Substitutions in a minibinder against an HRDC domain-containing protein

Target, from Candidatus Accumulibacter: MPDGLKADQGSARRIDYREVLNEADFAVFAELRSLRKTIADAEGVAQYAEFTNEQLANLVRGRVSTLDALGKIEGVGPARLERYAARFLAVLQPALAAG

Starting binder, 63 residues: MSKSERYELYERIMKEALIEAGARLLAAIRNGKSEKTIRRLARVFKKFFLEYLEARLKAEENQ

This is the structural model for those sequences.
Amino acid sequence: MPDGLKADQGSARRIDYREVLNEADFAVFAELRSLRKTIADAEGVAQYAEFTNEQLANLVRGRVSTLDALGKIEGVGPARLERYAARFLAVLQPALAAG
Amino acid sequence: MSKSERYELYERIMKEALIEAGARLLAAIRNGKSEKTIRRLARVFKKFFLEYLEARLKAEENQ
């Protein structure tokens, strides 16, 4: 089956995150992608350079829902935390840590 | 980054998270979302409030 959501980066194979995430997790992932776009556009930076799609998917799969856990991610320093963490946590905590 | 600077960063981030969680809770109430959804968002607001207070106290202790 062709992957339904393809990046526009040429002919390289792409991950269809609908196939690797269940429906609820894909919805959270999609919301994080939308936030990444909004924040990166406002800051004038490339979305991929801030967080890759795989990094966003890993937040969801890893049930990352606290600031301490976000701060422990390799390569995520203070500037990225300050730009993204508050809005990411507001999505992740109710979706992932709901019990 | 110094210990003090790290706690100050965390305080700012948790304050912003609390504000965002509050906005989401209020929007859910205004839009008539289910009681289950409103309770979930209220628990998140409370959790972020407590985390904000903890971060603020740690920032003060390390000034």

The site is a mostly helical face of the target. Binder helix 1 runs past target Leu67, Pro78, Leu81, Glu82, Ala85, Ala86 and Ala90, while helix 2 covers target Leu89, Ala90, Gln93, Pro94 and Ala98. Binder Arg12 and Arg24 form salt bridges with target Glu82 and Glu31, respectively. Nothing here is measured: all structures and effects on binding are computed. Each variant is compared with the baseline, the best design so far.

R40K changes a helix 2 arginine that rests against target Pro94 and Ala98. The model expects binding to rise. Lys40 keeps only the Pro94 contact, and binder Glu20 picks up target Arg87. The slimmer side chain, still positive, may let the binder settle a little differently, though the contacts give no firm explanation. R40K enters the baseline.

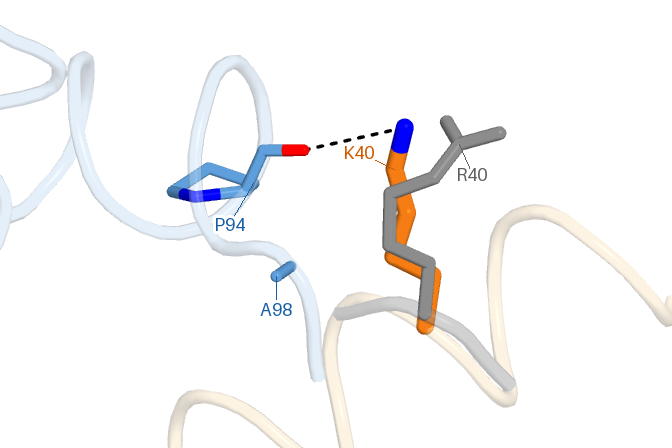
R40K beside target Pro94 and Ala98, with the old side chain in gray, the new one in orange and target residues in blue. These views use one predicted model apiece and draw its polar contacts as dashes; the text goes by what most predictions agree on, which may be fewer bonds.

A17L enlarges a helix 1 alanine that sits against target Ala86. For the complex, this is predicted to be a strongly affinity-reducing change. No reliable binding arrangement emerges. Two facing alanines let helices approach closely, and leucine probably needs more room than that gap offers. Ala17 stays.

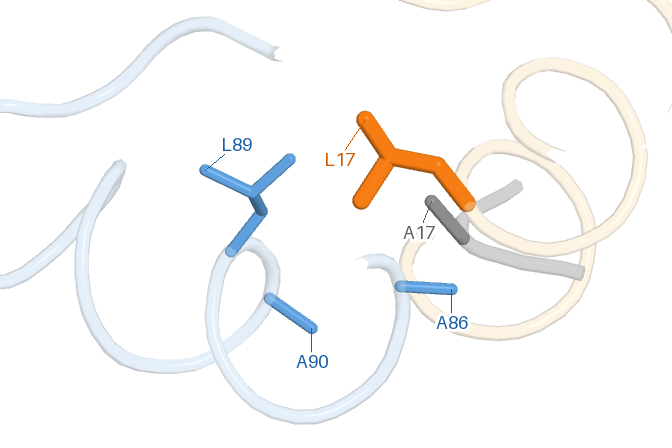
A17L with target Ala86, Leu89 and Ala90.

V44A trims a helix 2 valine lying against target Gln93 and Pro94. Predicted affinity is improved. Ala44 still touches both, although binder Lys40 slips off Pro94. A methyl group is apparently enough here, and alanine also suits a helix better than β-branched valine does. The baseline now carries R40K/V44A.

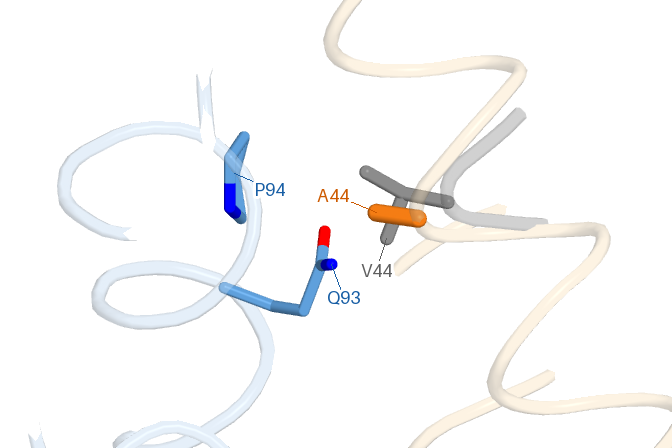
V44A with target Gln93 and Pro94.

Y10M/E20D/K40H/F48Y alters binder Tyr10, on target Leu67; Glu20, on target Arg87 and Ala90; Lys40, which only grazes target Pro94 and Ala98; and Phe48, on target Leu89, Ala90 and Gln93. Once these substitutions are made, the modelled interaction is severely undermined. The binder cannot be placed with confidence. A hydroxyl added to the Phe48 ring may be awkward in largely nonpolar surroundings, but any of the four could contribute. None is kept.

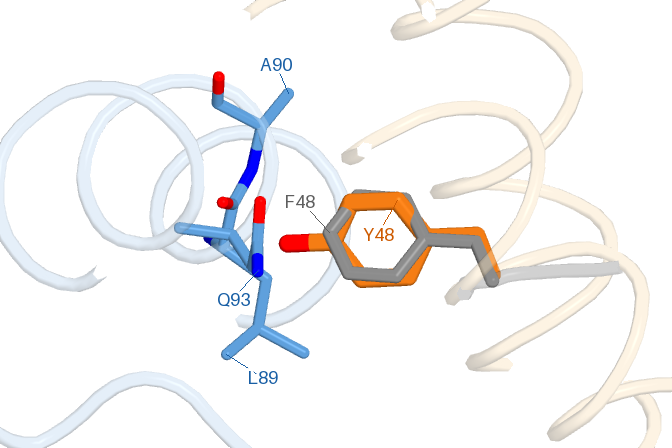
F48Y with target Leu89, Ala90 and Gln93, the variant overlaid on the baseline pose.

A44L puts a larger side chain where binder Ala44 meets target Gln93 and Pro94. The binder is expected to show a large loss in affinity relative to the baseline. Leu44 adds target Ala90 to its contacts and binder Lys40 regains Pro94, but binder Leu41 loses Pro94 and binder Glu20 loses target Arg87. The extra bulk probably props the binder away from its seat, so reaching more residues at one position need not mean a better fit. Ala44 stays.

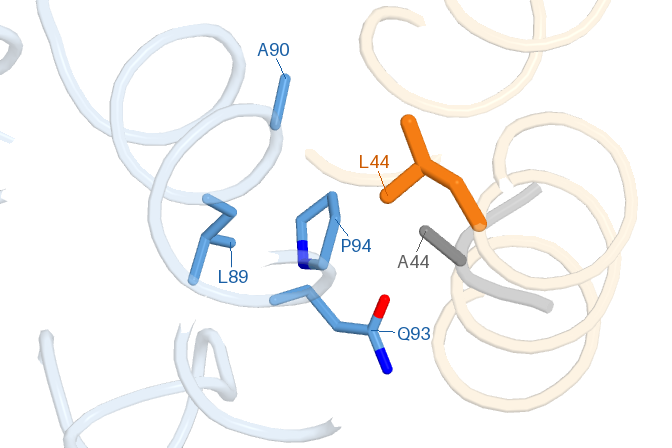
A44L with target Leu89, Ala90, Gln93 and Pro94.

M14L replaces a helix 1 methionine that lies on target Leu67. The model expects binding to hold. Leu14 makes the same contact, while binder Glu20 loses target Arg87. Either hydrophobic side chain seems able to cover Leu67, and Met14 remains in the baseline.

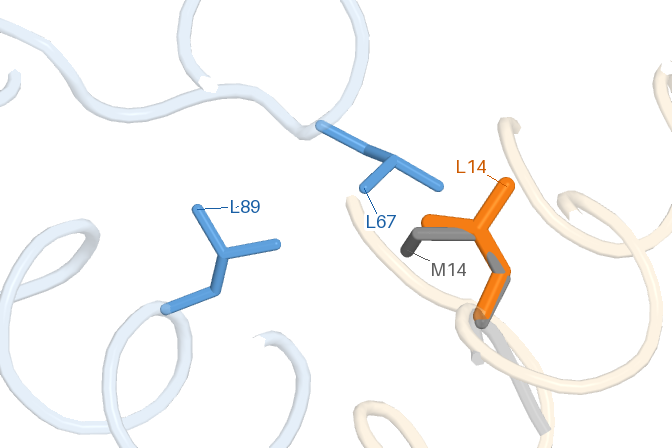
M14L with target Leu67 and Leu89.

E20A removes the helix 1 glutamate that lies along target Arg87 and Ala90. In the modelled complex, this is an affinity-neutral change. Ala20 only brushes target Ala86, Arg87 and Ala90, but binder Arg24 gains a hydrogen bond to the Ala90 backbone and a contact with target Val91. On helix 2, Lys40 regains target Pro94 and Ala44 loses target Gln93. Gains and losses may cancel, and the acid appears dispensable. The baseline is unchanged.

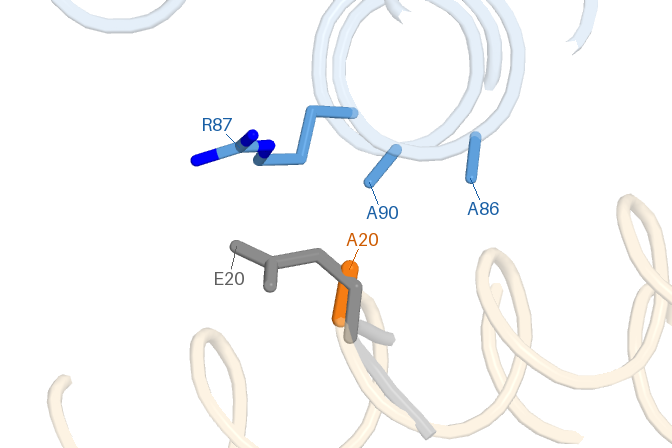
E20A with target Ala86, Arg87 and Ala90.

I13K/A17L/R24F/E51I changes binder Ile13, nestled among target Leu67, Leu81, Glu82 and Ala85; Ala17, on target Ala86; Arg24, on target Ala90; and Glu51, at the fringe of target Thr66 and Leu67. Predicted affinity is badly compromised. There is no dependable model of the complex. A17L did as much alone and could account for the result. Lysine in the mostly hydrophobic site of Ile13 is a plausible further cost, but is not isolated here. The set is dropped.

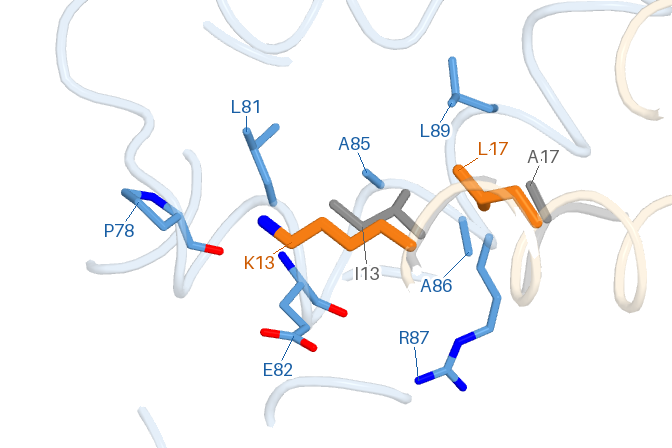
I13K/A17L overlaid on the baseline pose, with nearby target residues including Leu81, Glu82, Ala85 and Ala86.

K47R exchanges the helix 2 lysine against target Gln93 for another basic residue. With this substitution, the predicted interaction is preserved at about the baseline level. Arg47 also leans on Gln93 and finds no new partner, so either long, positive side chain seems to serve. Lys47 is retained.

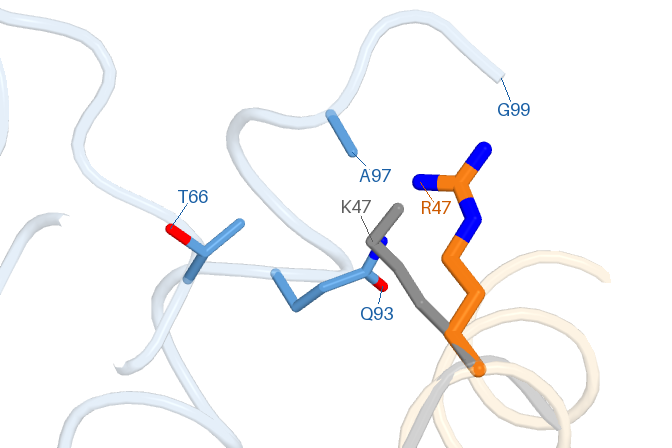
K47R with target Thr66, Gln93, Ala97 and Gly99.

E20D shortens binder Glu20, which touches target Arg87 and Ala90, by one methylene. After E20D, the binder is expected to lose affinity relative to the baseline. Asp20 reaches only Ala90. Since alanine is tolerated, weaker contact with Arg87 is unlikely to be the whole reason. Aspartate holds its charge closer to a largely nonpolar patch and is a poor helix former, and either could matter. Glu20 stays.

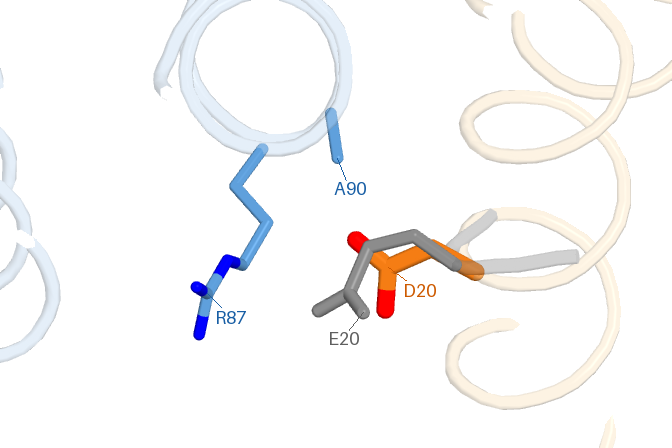
E20D with target Arg87 and Ala90.

Y10R/R12Q/M14L/E51K replaces binder Tyr10 and Met14, both on target Leu67; Arg12, paired with target Glu82; and Glu51, marginally near target Thr66 and Leu67. The model expects binding to fall sharply. It finds no convincing placement for the binder. M14L alone was neutral, which points toward the other substitutions or their combination. Glutamine cannot make the Arg12 salt bridge, a possible but unproven cause. The baseline stands.

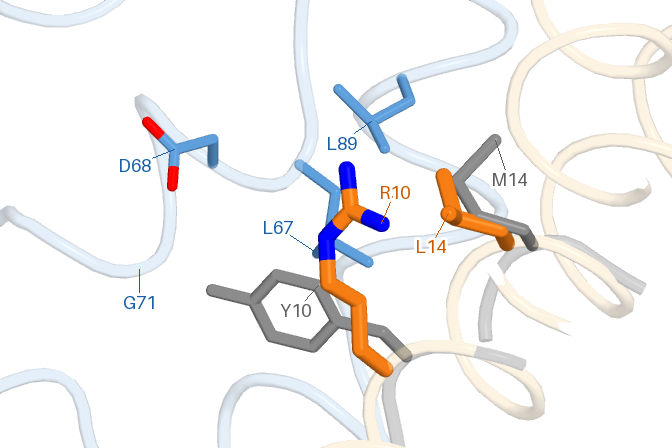
Y10R/M14L overlaid on the baseline pose, with target Leu67, Asp68, Gly71 and Leu89.

A17Y places an aromatic ring where binder Ala17 meets target Ala86. For the binder in complex with the target, this is computed to be a strongly affinity-reducing change. The binding geometry becomes uncertain. Leucine and tyrosine differ in shape and polarity but fare alike, suggesting that size is the shared problem. Ala17 stays.

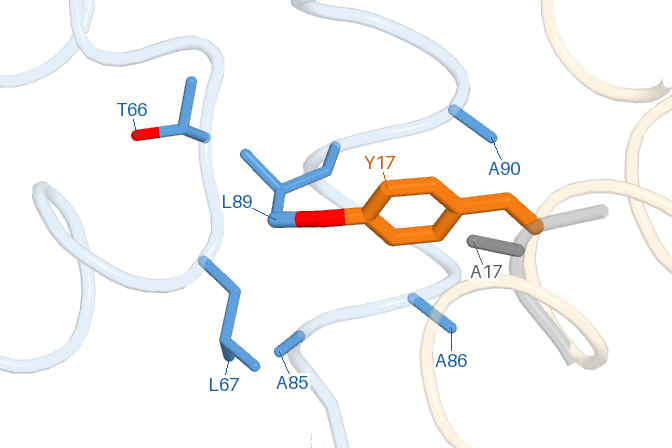
A17Y with surrounding target residues including Leu67, Ala85, Ala86, Leu89 and Ala90.

L9M/Y10K/E16R/E20L changes four helix 1 residues: Leu9, on target Pro78 and Glu82; Tyr10, on target Leu67; Glu16, only skimming target Glu82 and Ala86; and Glu20, on target Arg87 and Ala90. Predicted affinity is improved. Met9 keeps just Pro78. Lys10 still lies on Leu67 and adds a salt bridge to target Asp68. Arg16 forms both a salt bridge and a backbone hydrogen bond with Glu82, and Leu20 covers Ala86, Arg87 and Ala90. Binder Arg24 gains a hydrogen bond to the Ala90 backbone and touches target Val91, while binder Lys40 returns to target Pro94.

The likely benefit is better complementarity: positive charges now face two target acids, one of which previously had a glutamate nearby, and a hydrocarbon side chain covers two target alanines. The Arg24 gains also appeared with E20A, so they probably do not explain the improvement by themselves. No single substitution can be credited, and all four join the baseline.

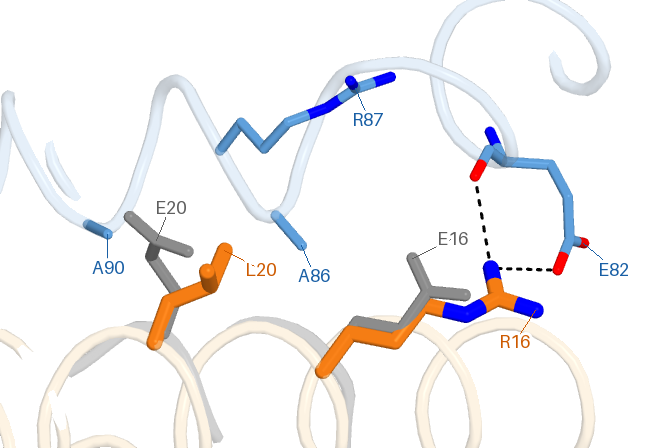
E20L/E16R with target Glu82, Ala86, Arg87 and Ala90.

L20I/K40M/R43E/A44T alters binder Leu20, on target Ala86, Arg87 and Ala90; Lys40, on target Pro94; Arg43, loosely near target Gln93, Ala98 and Gly99; and Ala44, on target Gln93 and Pro94. Once these are made, the modelled interaction is about as strong as the baseline's. Ile20 and Thr44 keep their predecessors' partners, Met40 shifts to Ala98, and Glu43 has no lasting contact. Binder Ile13 loses target Ala85, and binder Lys47 loses Gln93. Threonine, smaller than leucine, seems to fit at position 44 in this context, though opposing effects could be hidden within the set. It is not adopted.

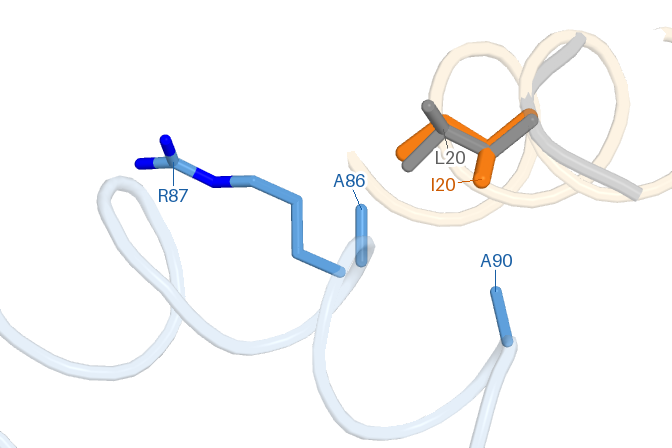
L20I with target Ala86, Arg87 and Ala90.

R43Q neutralizes binder Arg43, which has only glancing contact with target Gln93, Ala98 and Gly99. The binder is expected to show parity in affinity with the baseline. Gln43 hovers near target Ala97 and Gly99, and binder Lys47 loses Gln93. This rim position probably contributes little. Arg43 stays.

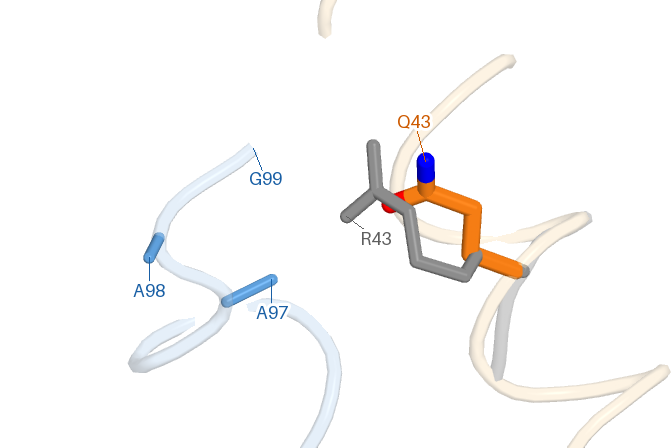
R43Q with target Ala97, Ala98 and Gly99.

K10F/R12A/I13V/L41R replaces binder Lys10, on target Leu67 and paired with Asp68; Arg12, paired with target Glu82; Ile13, among target Leu67, Leu81, Glu82, Ala85 and Ala86; and Leu41, on target Pro94. The model expects binding to fall steeply. No trustworthy complex results. The set removes two salt-bridging groups, shrinks a central hydrophobic residue and brings a charge to the proline contact, and these possible costs cannot be separated. None is carried forward.

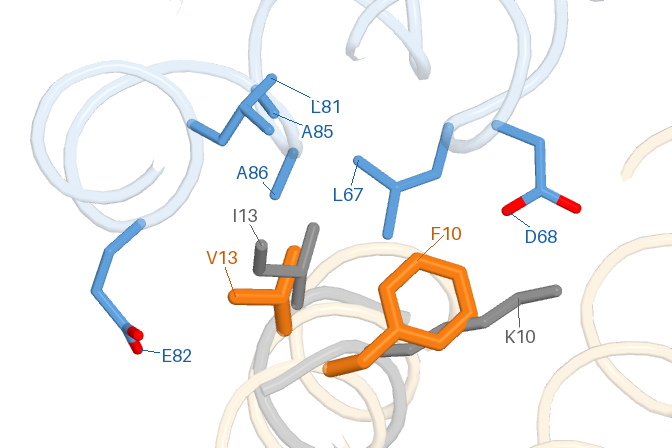
I13V/K10F overlaid on the baseline pose, with target Leu67, Asp68, Leu81, Glu82, Ala85 and Ala86.

I13E/A17L/K40I/K47R changes binder Ile13, in its site between target Leu67, Leu81, Glu82, Ala85 and Ala86; Ala17, on target Ala86; Lys40, on target Pro94; and Lys47, on target Gln93. This variant is predicted to reduce affinity greatly. The model cannot settle on a bound position. A17L may again be sufficient, whereas K47R alone was neutral. Glutamate at position 13 would also put an acid among nonpolar residues and next to Glu82, although its own effect is unknown. The baseline is kept.

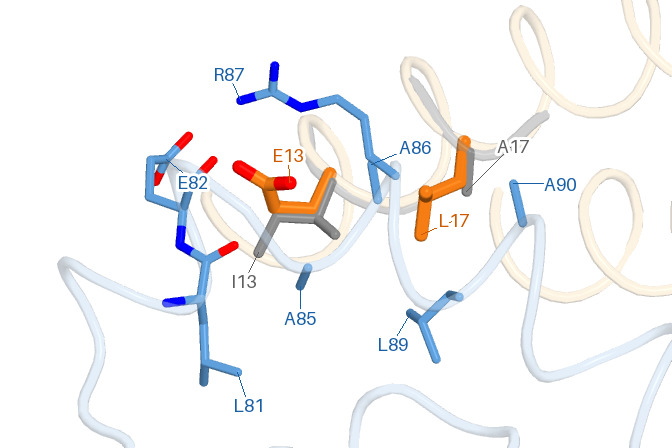
I13E/A17L overlaid on the baseline pose, with nearby target residues including Leu81, Glu82, Ala85 and Ala86.

The best design overall carries L9M/Y10K/E16R/E20L/R40K/V44A. Its interface is modelled with confidence, and its predicted binding is far better than that of the starting binder.

Final binder: MSKSERYEMKERIMKRALILAGARLLAAIRNGKSEKTIRKLARAFKKFFLEYLEARLKAEENQ

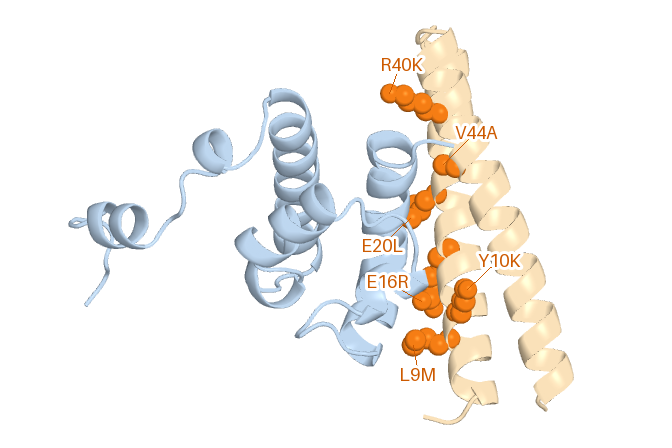
The whole final complex, with the target in pale blue, the binder in pale orange and side chains that differ from the start as orange spheres.

Against this target, the predictions favor small side chains where the helices come closest: alanine at binder position 17, opposite target Ala86, and at 44, opposite target Gln93 and Pro94. Hydrophobic residues carry the surrounding interface, with binder Ile13 between target Leu67, Leu81 and Ala85, methionine or leucine at 14 on Leu67, leucine or perhaps isoleucine at 20 over Ala86 and Ala90, Leu41 on Pro94, and Phe48 on Leu89 and Ala90. Support for Ile13, Leu41 and Phe48 comes only from their contacts and from combined substitutions.

Around that core, the favored design sets basic residues against the target's acids: binder Lys10 with Asp68, Arg12 and Arg16 with Glu82, and Arg24 with Glu31, though none of these pairings is tested alone. Lysine is preferred to arginine at binder position 40, while 43 and 47 appear more forgiving. The clearest things to avoid, by prediction, are bulk at 17, leucine at 44 and aspartate at 20. Charge at 13 and loss of Arg12 are also suspect, on less direct evidence.